# Side-chain swaps in a minibinder against a Polyporales RNase H type-1 domain-containing protein

The target is an RNase H type-1 domain-containing protein from Polyporales.

Target sequence: MLLSHLPNELPLAQPIPLNLGWWGDASTSFGIGIVVGPFWAAWSWAPGFVIGPKKDFDIGWAEAVAVELGLRLLLHQDMLRGSPQSSPKLLVRSDNAGVVTVVNKGRSRLRNTNAVLREIYLLLADHRICLTAEHIPSRLNVTDALSRGDVAGFLAGFPSATTQIRFSLPPHLASKLVSM

Starting binder sequence: MKYEKYFTPKVKELFKKMKKLDGYAALVYADAVMVGNKEAIEYFLKEVKKNPELYKLFLEFIEEVKKAKKEAEQ

The predicted pose of the binder on its target:
Amino acid sequence: MLLSHLPNELPLAQPIPLNLGWWGDASTSFGIGIVVGPFWAAWSWAPGFVIGPKKDFDIGWAEAVAVELGLRLLLHQDMLRGSPQSSPKLLVRSDNAGVVTVVNKGRSRLRNTNAVLREIYLLLADHRICLTAEHIPSRLNVTDALSRGDVAGFLAGFPSATTQIRFSLPPHLASKLVSM
Amino acid sequence: MKYEKYFTPKVKELFKKMKKLDGYAALVYADAVMVGNKEAIEYFLKEVKKNPELYKLFLEFIEEVKKAKKEAEQ
Repeated sequence: MLLSHLPNELPLAQPIPLNLGWWGDASTSFGIGIVVGPFWAAWSWAPGFVIGPKKDFDIGWAEAVAVELGLRLLLHQDMLRGSPQSSPKLLVRSDNAGVVTVVNKGRSRLRNTNAVLREIYLLLADHRICLTAEHIPSRLNVTDALSRGDVAGFLAGFPSATTQIRFSLPPHLASKLVSM
Repeated sequence: MKYEKYFTPKVKELFKKMKKLDGYAALVYADAVMVGNKEAIEYFLKEVKKNPELYKLFLEFIEEVKKAKKEAEQ
């Protein structure tokens, strides 16, 4: 009985973070752009929803939302199927050093950003994912153009991003973003 | 497409090897080289240096694409 119930595969040692080619960016003027491997998605801010410095929702919040949406995209596309590890470690890149810090710590001083981090960490726990964020200079962030609604500029810099994905937004974001 | 002419048999072989080692991230490295974004290439070289096998393949990929671009301009 006990031997017949052992899992077909044993957990492996946690490797270096798996690099899925995952970035995200946000702009105050337009919205959010994300890419994970060949898959990308973009949203504009809903009419009447304003973000900016000294507002309840600032650029730091928006870039954390980009991390949440990238995680939802990779789960929607089942990109972790067949992983030799039951608890994969993933890498996301952001050009916002503050967002890199709060994602890696799992908390922020800002209430609205903490709500986003809670959603991220619930997804990580549900799927047994370890997430690491790393900084990249803004001019190297391929999703910058996408976050401004410039799909052609995005594809010029990353032509292998061939597949646009649309998926349903969770309730906490559905009133704030419009899918492109 | 614009970059397809640079995918010689050798370039394709190197790309497949890179993809086997680093999955979807290889798309990003290859696109930086195809587009000719020197700053991105330098950044990614530092990143892949942590994996000596991948680093060697990426250096070979850069050189073979450079050769392919030269030949396409002749």

All structures and binding outcomes here come from computation, not measurement.

## Asn37Ile/Glu47Asp

The first step swaps binder Asn37, which has no steady contact, and Glu47, which forms a salt bridge with target Arg93 near the like-charged Glu134. The variant is predicted to fall far below the template, meaning the best design so far, here the starting sequence. No reliable pose emerges. The shorter aspartate may not reach Arg93, though either swap could be responsible.

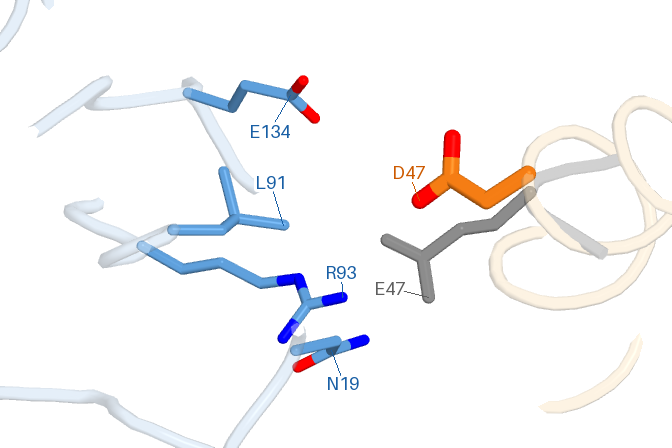
Glu47Asp, overlaid on the template's pose, near target Arg93 and Glu134, with the old side chain gray, the new one orange and target residues blue. Each close-up shows one of several predicted models, with close polar atoms joined by dashes; the text counts only contacts that most of the models share.

## Lys2Leu/Asp22Met

Binder Lys2 has no lasting contact, and Asp22 grazes target Asn19. The pair is predicted to strengthen binding and becomes the template. Leu2 rests against target Pro159, Met22 still only grazes Asn19, and the backbone hydrogen bond to Asn19 passes from binder Ala25 to Tyr24. The added nonpolar contact may help, but neither swap is tested alone.

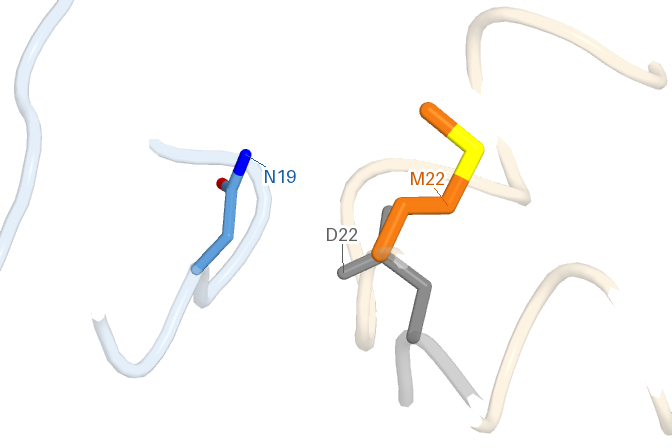
Asp22Met beside target Asn19.

## Leu21Tyr/Leu27Gln/Glu39Gln

Binder Leu21 is off the interface, Leu27 lies against target Gly37, Pro38, Phe158 and Ser160, and Glu39 contacts Leu140 and pairs with Arg139. The variant's predicted affinity is far lower than the template's. Tyr21 gains nothing, Gln27 retains only Ser160, and Gln39 loses the salt bridge and most contact. Losing both nonpolar packing and a charge pair probably explains the drop.

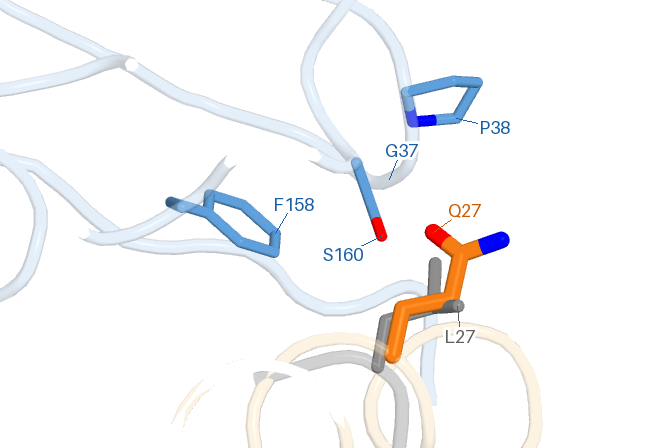
Leu27Gln with target Gly37, Pro38, Phe158 and Ser160.

## Ala25Gly

Ala25, in the binder's second helix, sits against target Asn19. With Ala25Gly included, the binder is expected to outbind the template, and the swap is kept. Gly25 takes over the backbone hydrogen bond to Asn19 from Tyr24, while binder Tyr29 gains a hydrogen bond to target Arg93. Removing the methyl group may let the backbones approach more comfortably.

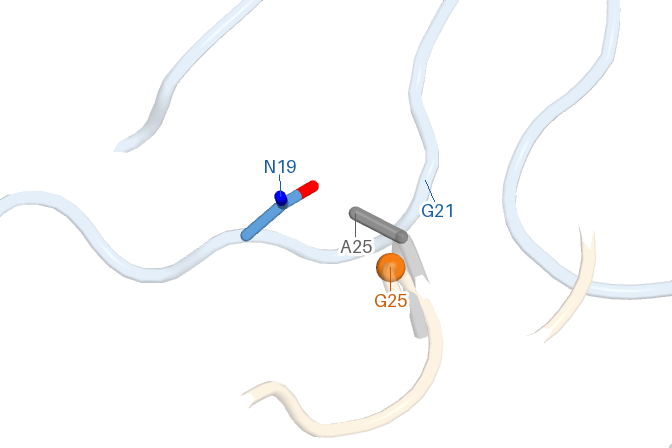
Ala25Gly near target Asn19 and Gly21.

## Lys19Glu/Gly23Glu/Asp31Thr

Binder Lys19 makes no steady contact, and Gly23 brushes target Asn19. Asp31 lies along target Phe158, Pro159 and Ser160, hydrogen-bonding to Ser160's backbone and side chain. In the prediction, this binder badly underperforms the template and has no dependable pose. Threonine may fail to reproduce those hydrogen bonds, or the binder's loop may need glycine's flexibility at position 23.

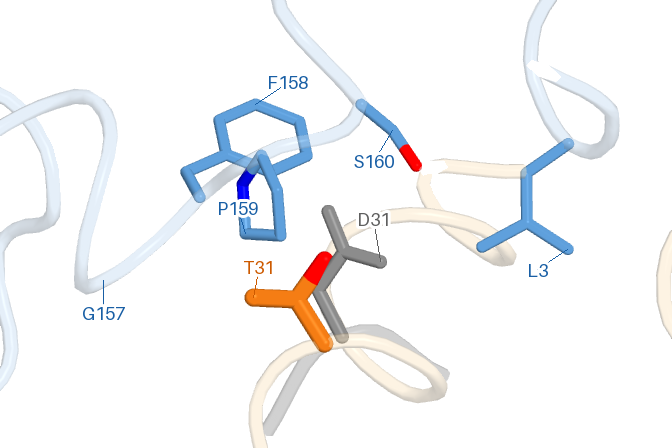
Asp31Thr, overlaid on the template's pose, near target Phe158, Pro159 and Ser160.

## Lys19Glu/Met22Asp/Val28Ala

Binder Lys19 is away from the target, Met22 skims target Asn19, and Val28 touches Trp23 and Phe158. The modelled effect is weaker binding. Glu19 remains uninvolved, Asp22 hydrogen-bonds to Asn19, and Ala28 keeps only Trp23. Binder Val35 gains target Gly157, but Tyr29 loses its bond to Arg93. These mixed changes point to no single cause.

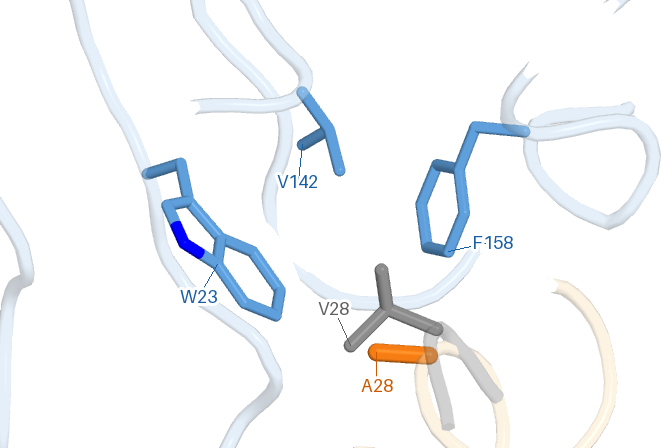
Val28Ala with target Trp23, Val142 and Phe158.

## Val35Ala

Val35, in the binder's second helix, contacts target Pro159. The variant's computed affinity is much lower than the template's. Ala35 holds no steady contact, although binder Leu2 picks up Pro159. In this template, alanine seems too short to keep this part of the helix against the target loop.

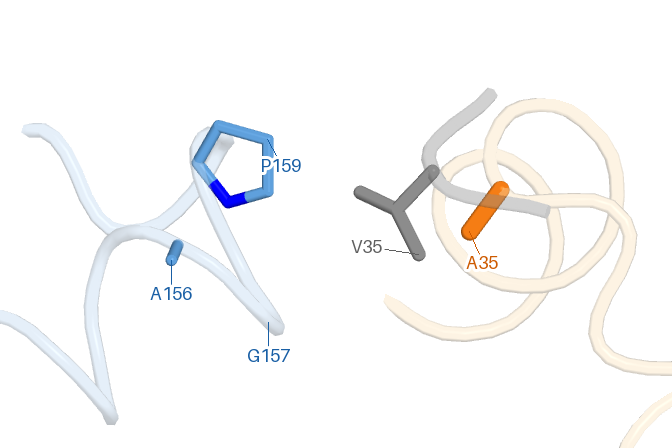
Val35Ala near target Ala156, Gly157 and Pro159.

## Tyr24His/Val28Thr/Glu39Met

Binder Tyr24 covers target Leu20, Gly37, Pro38 and Met79, Val28 meets Trp23 and Phe158, and Glu39 pairs with Arg139 beside Leu140. With these swaps, the binder is expected to trail the template by a wide margin. Its placement is uncertain. Two more polar side chains facing nonpolar surfaces, together with a lost charge, are plausible causes.

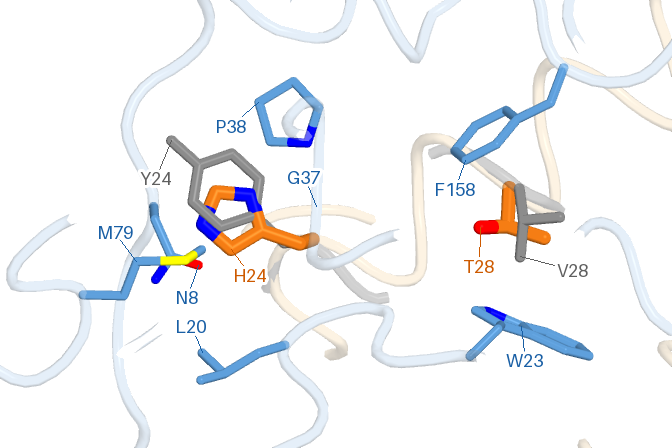
Tyr24His/Val28Thr, overlaid on the template's pose, with target Leu20, Trp23, Pro38, Met79 and Phe158.

## Met1Tyr/Gly25Leu/Glu39Trp

Binder Met1 touches target Pro159, Gly25 bonds to the Asn19 backbone, and Glu39 holds the Arg139 salt bridge. The variant is predicted to perform far worse than the template. No credible pose is found. Leucine may crowd the close backbone approach, and tryptophan cannot supply glutamate's charge.

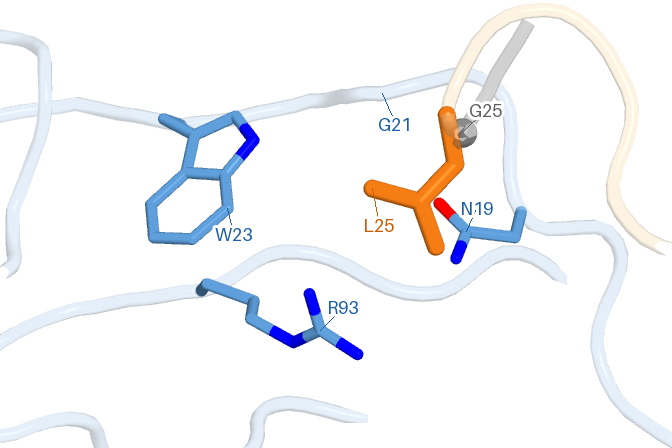
Gly25Leu, overlaid on the template's pose, near target Asn19, Gly21, Trp23 and Arg93.

## Phe15Lys/Val28Gly/Phe44His

Binder Phe15 lacks a steady contact, Val28 touches target Trp23 and Phe158, and Phe44 also rests on Trp23. Together the swaps strengthen predicted binding, and all three enter the template. Lys15 hydrogen-bonds to target Ser160, Gly28 only brushes Phe158, and His44 stays on Trp23.

Elsewhere, binder Tyr3 bonds to the backbone of target Ala156, and Val35 gains Gly157. Binder Tyr43 leaves target Pro137 and replaces Tyr29 in bonding to Arg93, while Glu47 no longer sits close to the like-charged target Glu134. The spread of changes suggests that the binder settles differently, with no one swap clearly responsible.

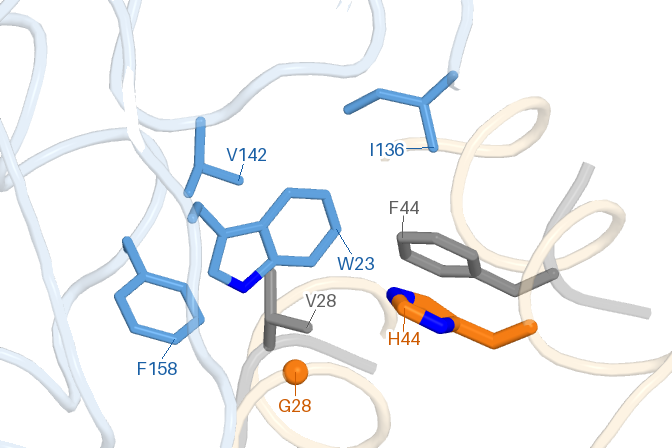
Val28Gly/Phe44His with target Trp23, Ile136, Val142 and Phe158.

## Leu2Ile/Leu27Gln/Ala40His

Binder Leu2 now contacts target Ala156, Leu27 contacts Gly37, Pro38 and Ser160, and Ala40 grazes Leu140. The variant's modelled affinity falls far below the template's. His40 packs against Leu140 and bonds to its backbone, but Ile2 loses contact and Gln27 again keeps only Ser160. The recurrence suggests that glutamine suits the nonpolar Gly37–Pro38 surface poorly.

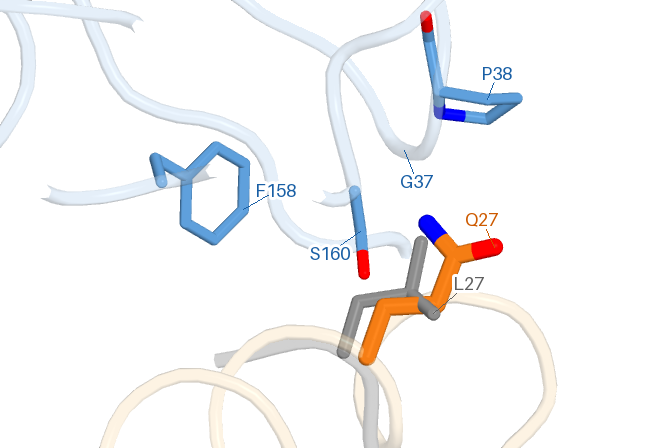
Leu27Gln against target Gly37, Pro38, Phe158 and Ser160.

## Ala40Leu/Lys50Asp

Binder Ala40 only just reaches target Leu140, and Lys50 has no steady partner. With both swaps, the binder is expected to track the template closely, so neither is carried forward from this step. Leu40 packs against Leu140, and Asp50 remains free. Binder Tyr43 loses its bond to target Arg93, and Glu47 again nears Glu134, possibly offsetting the added packing.

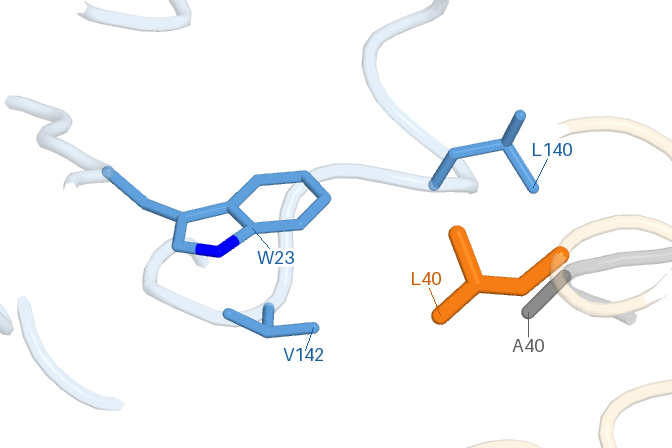
Ala40Leu near target Trp23, Leu140 and Val142.

## Tyr24Val/Glu39Val/Tyr43Leu

Binder Tyr24 covers the target patch around Leu20 and Met79, and Glu39 pairs with Arg139. Tyr43 hydrogen-bonds to target Arg93 and Glu134 while lying on Ile136 and Leu140. The prediction puts this binder far behind the template, with no trustworthy pose. The aliphatic replacements probably cover less surface and cannot make the polar side-chain bonds.

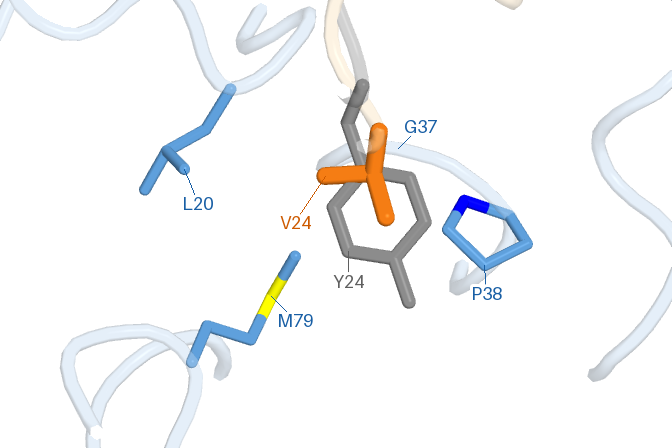
Tyr24Val with target Leu20, Gly37, Pro38 and Met79.

## Leu27Ser/Ala40Ser/Glu47Asn

Binder Leu27 rests on target Gly37, Pro38 and Ser160, Ala40 skims Leu140, and Glu47 bonds to Asn19 and pairs with Arg93. These swaps greatly weaken predicted binding. The pose is unresolved, but serine likely leaves the Pro38 surface uncovered, and neutral asparagine cannot form a salt bridge.

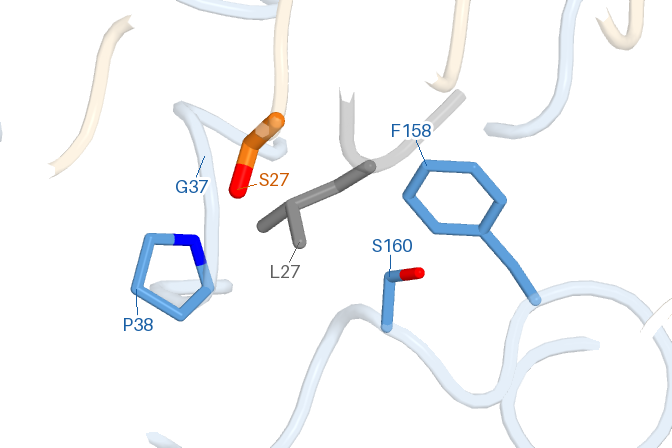
Leu27Ser with target Gly37, Pro38, Phe158 and Ser160.

## Val35Ala/Ala40Leu/Phe61Tyr

Binder Val35 touches target Gly157 and Pro159, Ala40 grazes Leu140, and Phe61 is off the interface. The variant's predicted affinity exceeds the template's, and it becomes the new template. Ala35 retains Gly157, Leu40 packs against Leu140, and Tyr61 makes no steady contact.

Val35Ala alone was strongly unfavorable in an earlier template, where alanine lost touch with the target, and Ala40Leu brought no gain alongside Lys50Asp. Their effects therefore seem to depend on the surrounding sequence, and a contribution from Tyr61 cannot be excluded.

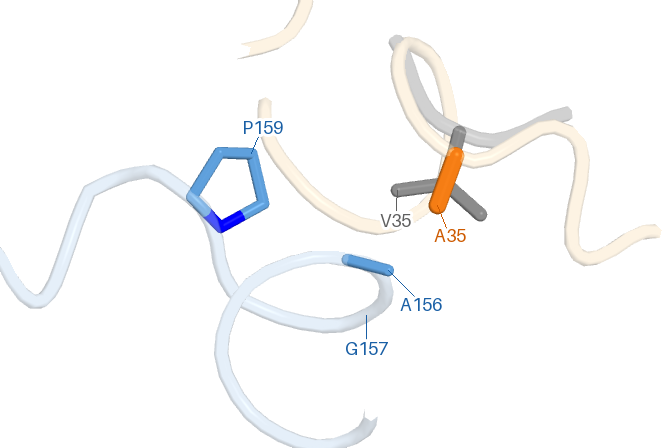
Val35Ala beside target Ala156, Gly157 and Pro159.

## Leu2Ile/Asp31Met/Leu40Met

Binder Leu2 contacts target Ala156, Asp31 hydrogen-bonds to Ser160 beside Phe158 and Pro159, and Leu40 contacts Leu140. With these swaps, the binder is expected to fall well short of the template. Met40 keeps Leu140, but Ile2 barely reaches Ala156, and Met31 retains Phe158 and Pro159 without the Ser160 bonds. Binder Tyr3 loses Ala156 and Ala35 loses Gly157, suggesting a looser grip along the whole target segment.

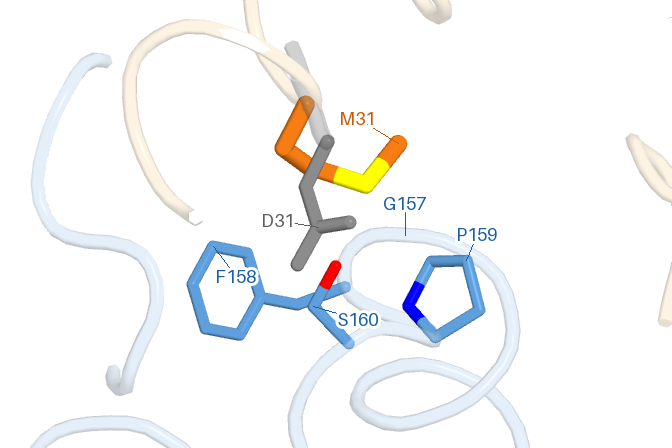
Asp31Met with target Gly157, Phe158, Pro159 and Ser160.

## Leu27His/Asp31Ile/Glu39Asp

Binder Leu27 lies on target Gly37, Pro38 and Ser160, Asp31 bonds to Ser160, and Glu39 pairs with Arg139. The variant is predicted to underperform the template severely and yields no convincing pose. Histidine is more polar than leucine, isoleucine's side chain cannot hydrogen-bond, and aspartate has less reach than glutamate, so any of the three may contribute.

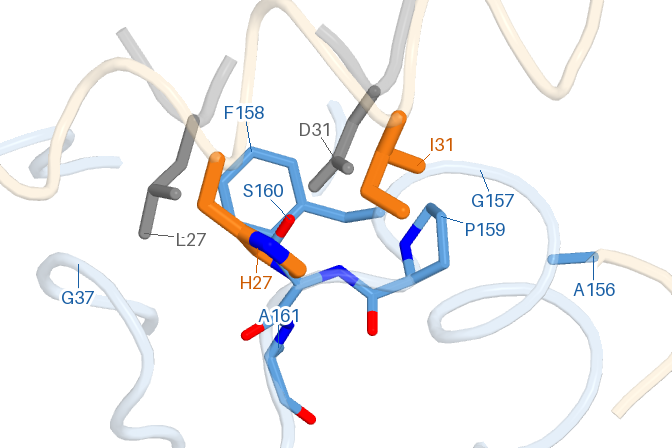
Leu27His/Asp31Ile, overlaid on the template's pose, near target Gly37, Phe158, Pro159 and Ser160.

## The resulting design

The best design overall carries Lys2Leu, Phe15Lys, Asp22Met, Ala25Gly, Val28Gly, Val35Ala, Ala40Leu, Phe44His and Phe61Tyr. It is predicted to bind far better than the starting binder, with a confidently modelled interface.

Final binder sequence: MLYEKYFTPKVKELKKKMKKLMGYGALGYADAVMAGNKELIEYHLKEVKKNPELYKLFLEYIEEVKKAKKEAEQ

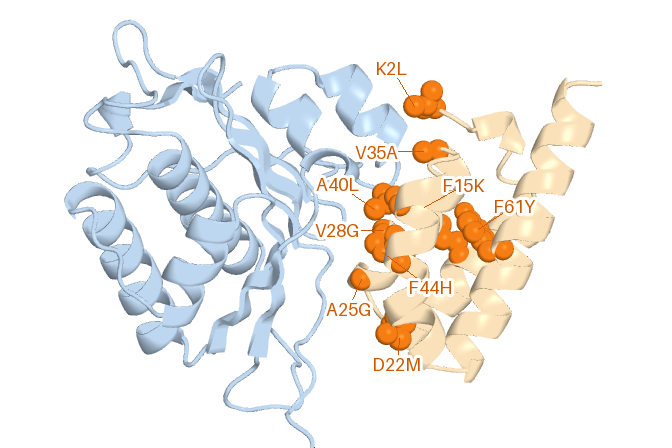
The final complex, with the target pale blue, the binder pale orange and side chains that differ from the start as orange spheres.

## What the target wants from a binder

The predictions favor substantial side chains on the target's nonpolar surfaces: binder Tyr24 over Leu20, Gly37, Pro38 and Met79, Leu27 over Gly37 and Pro38, and Leu40 and Tyr43 against Leu140. A ring at binder position 44 meets target Trp23.

They also favor three acidic binder residues: Asp31 hydrogen-bonding to target Ser160, Glu39 paired with Arg139, and Glu47 paired with Arg93, which also bonds to binder Tyr43. Binder Leu2, Tyr3, Lys15 and Ala35 complete the hold on target Ala156 to Ser160. Glycine is preferred at binder position 25, against the backbone of target Asn19, while small residues at 28 and 35 fare well only in some combinations.

The predictions argue against polar residues at binder position 27, smaller ones at 24, bulk at 25, isoleucine at 2, and replacing any of the three acids. These cautions all rest on combined swaps, so the cost of each alone remains uncertain.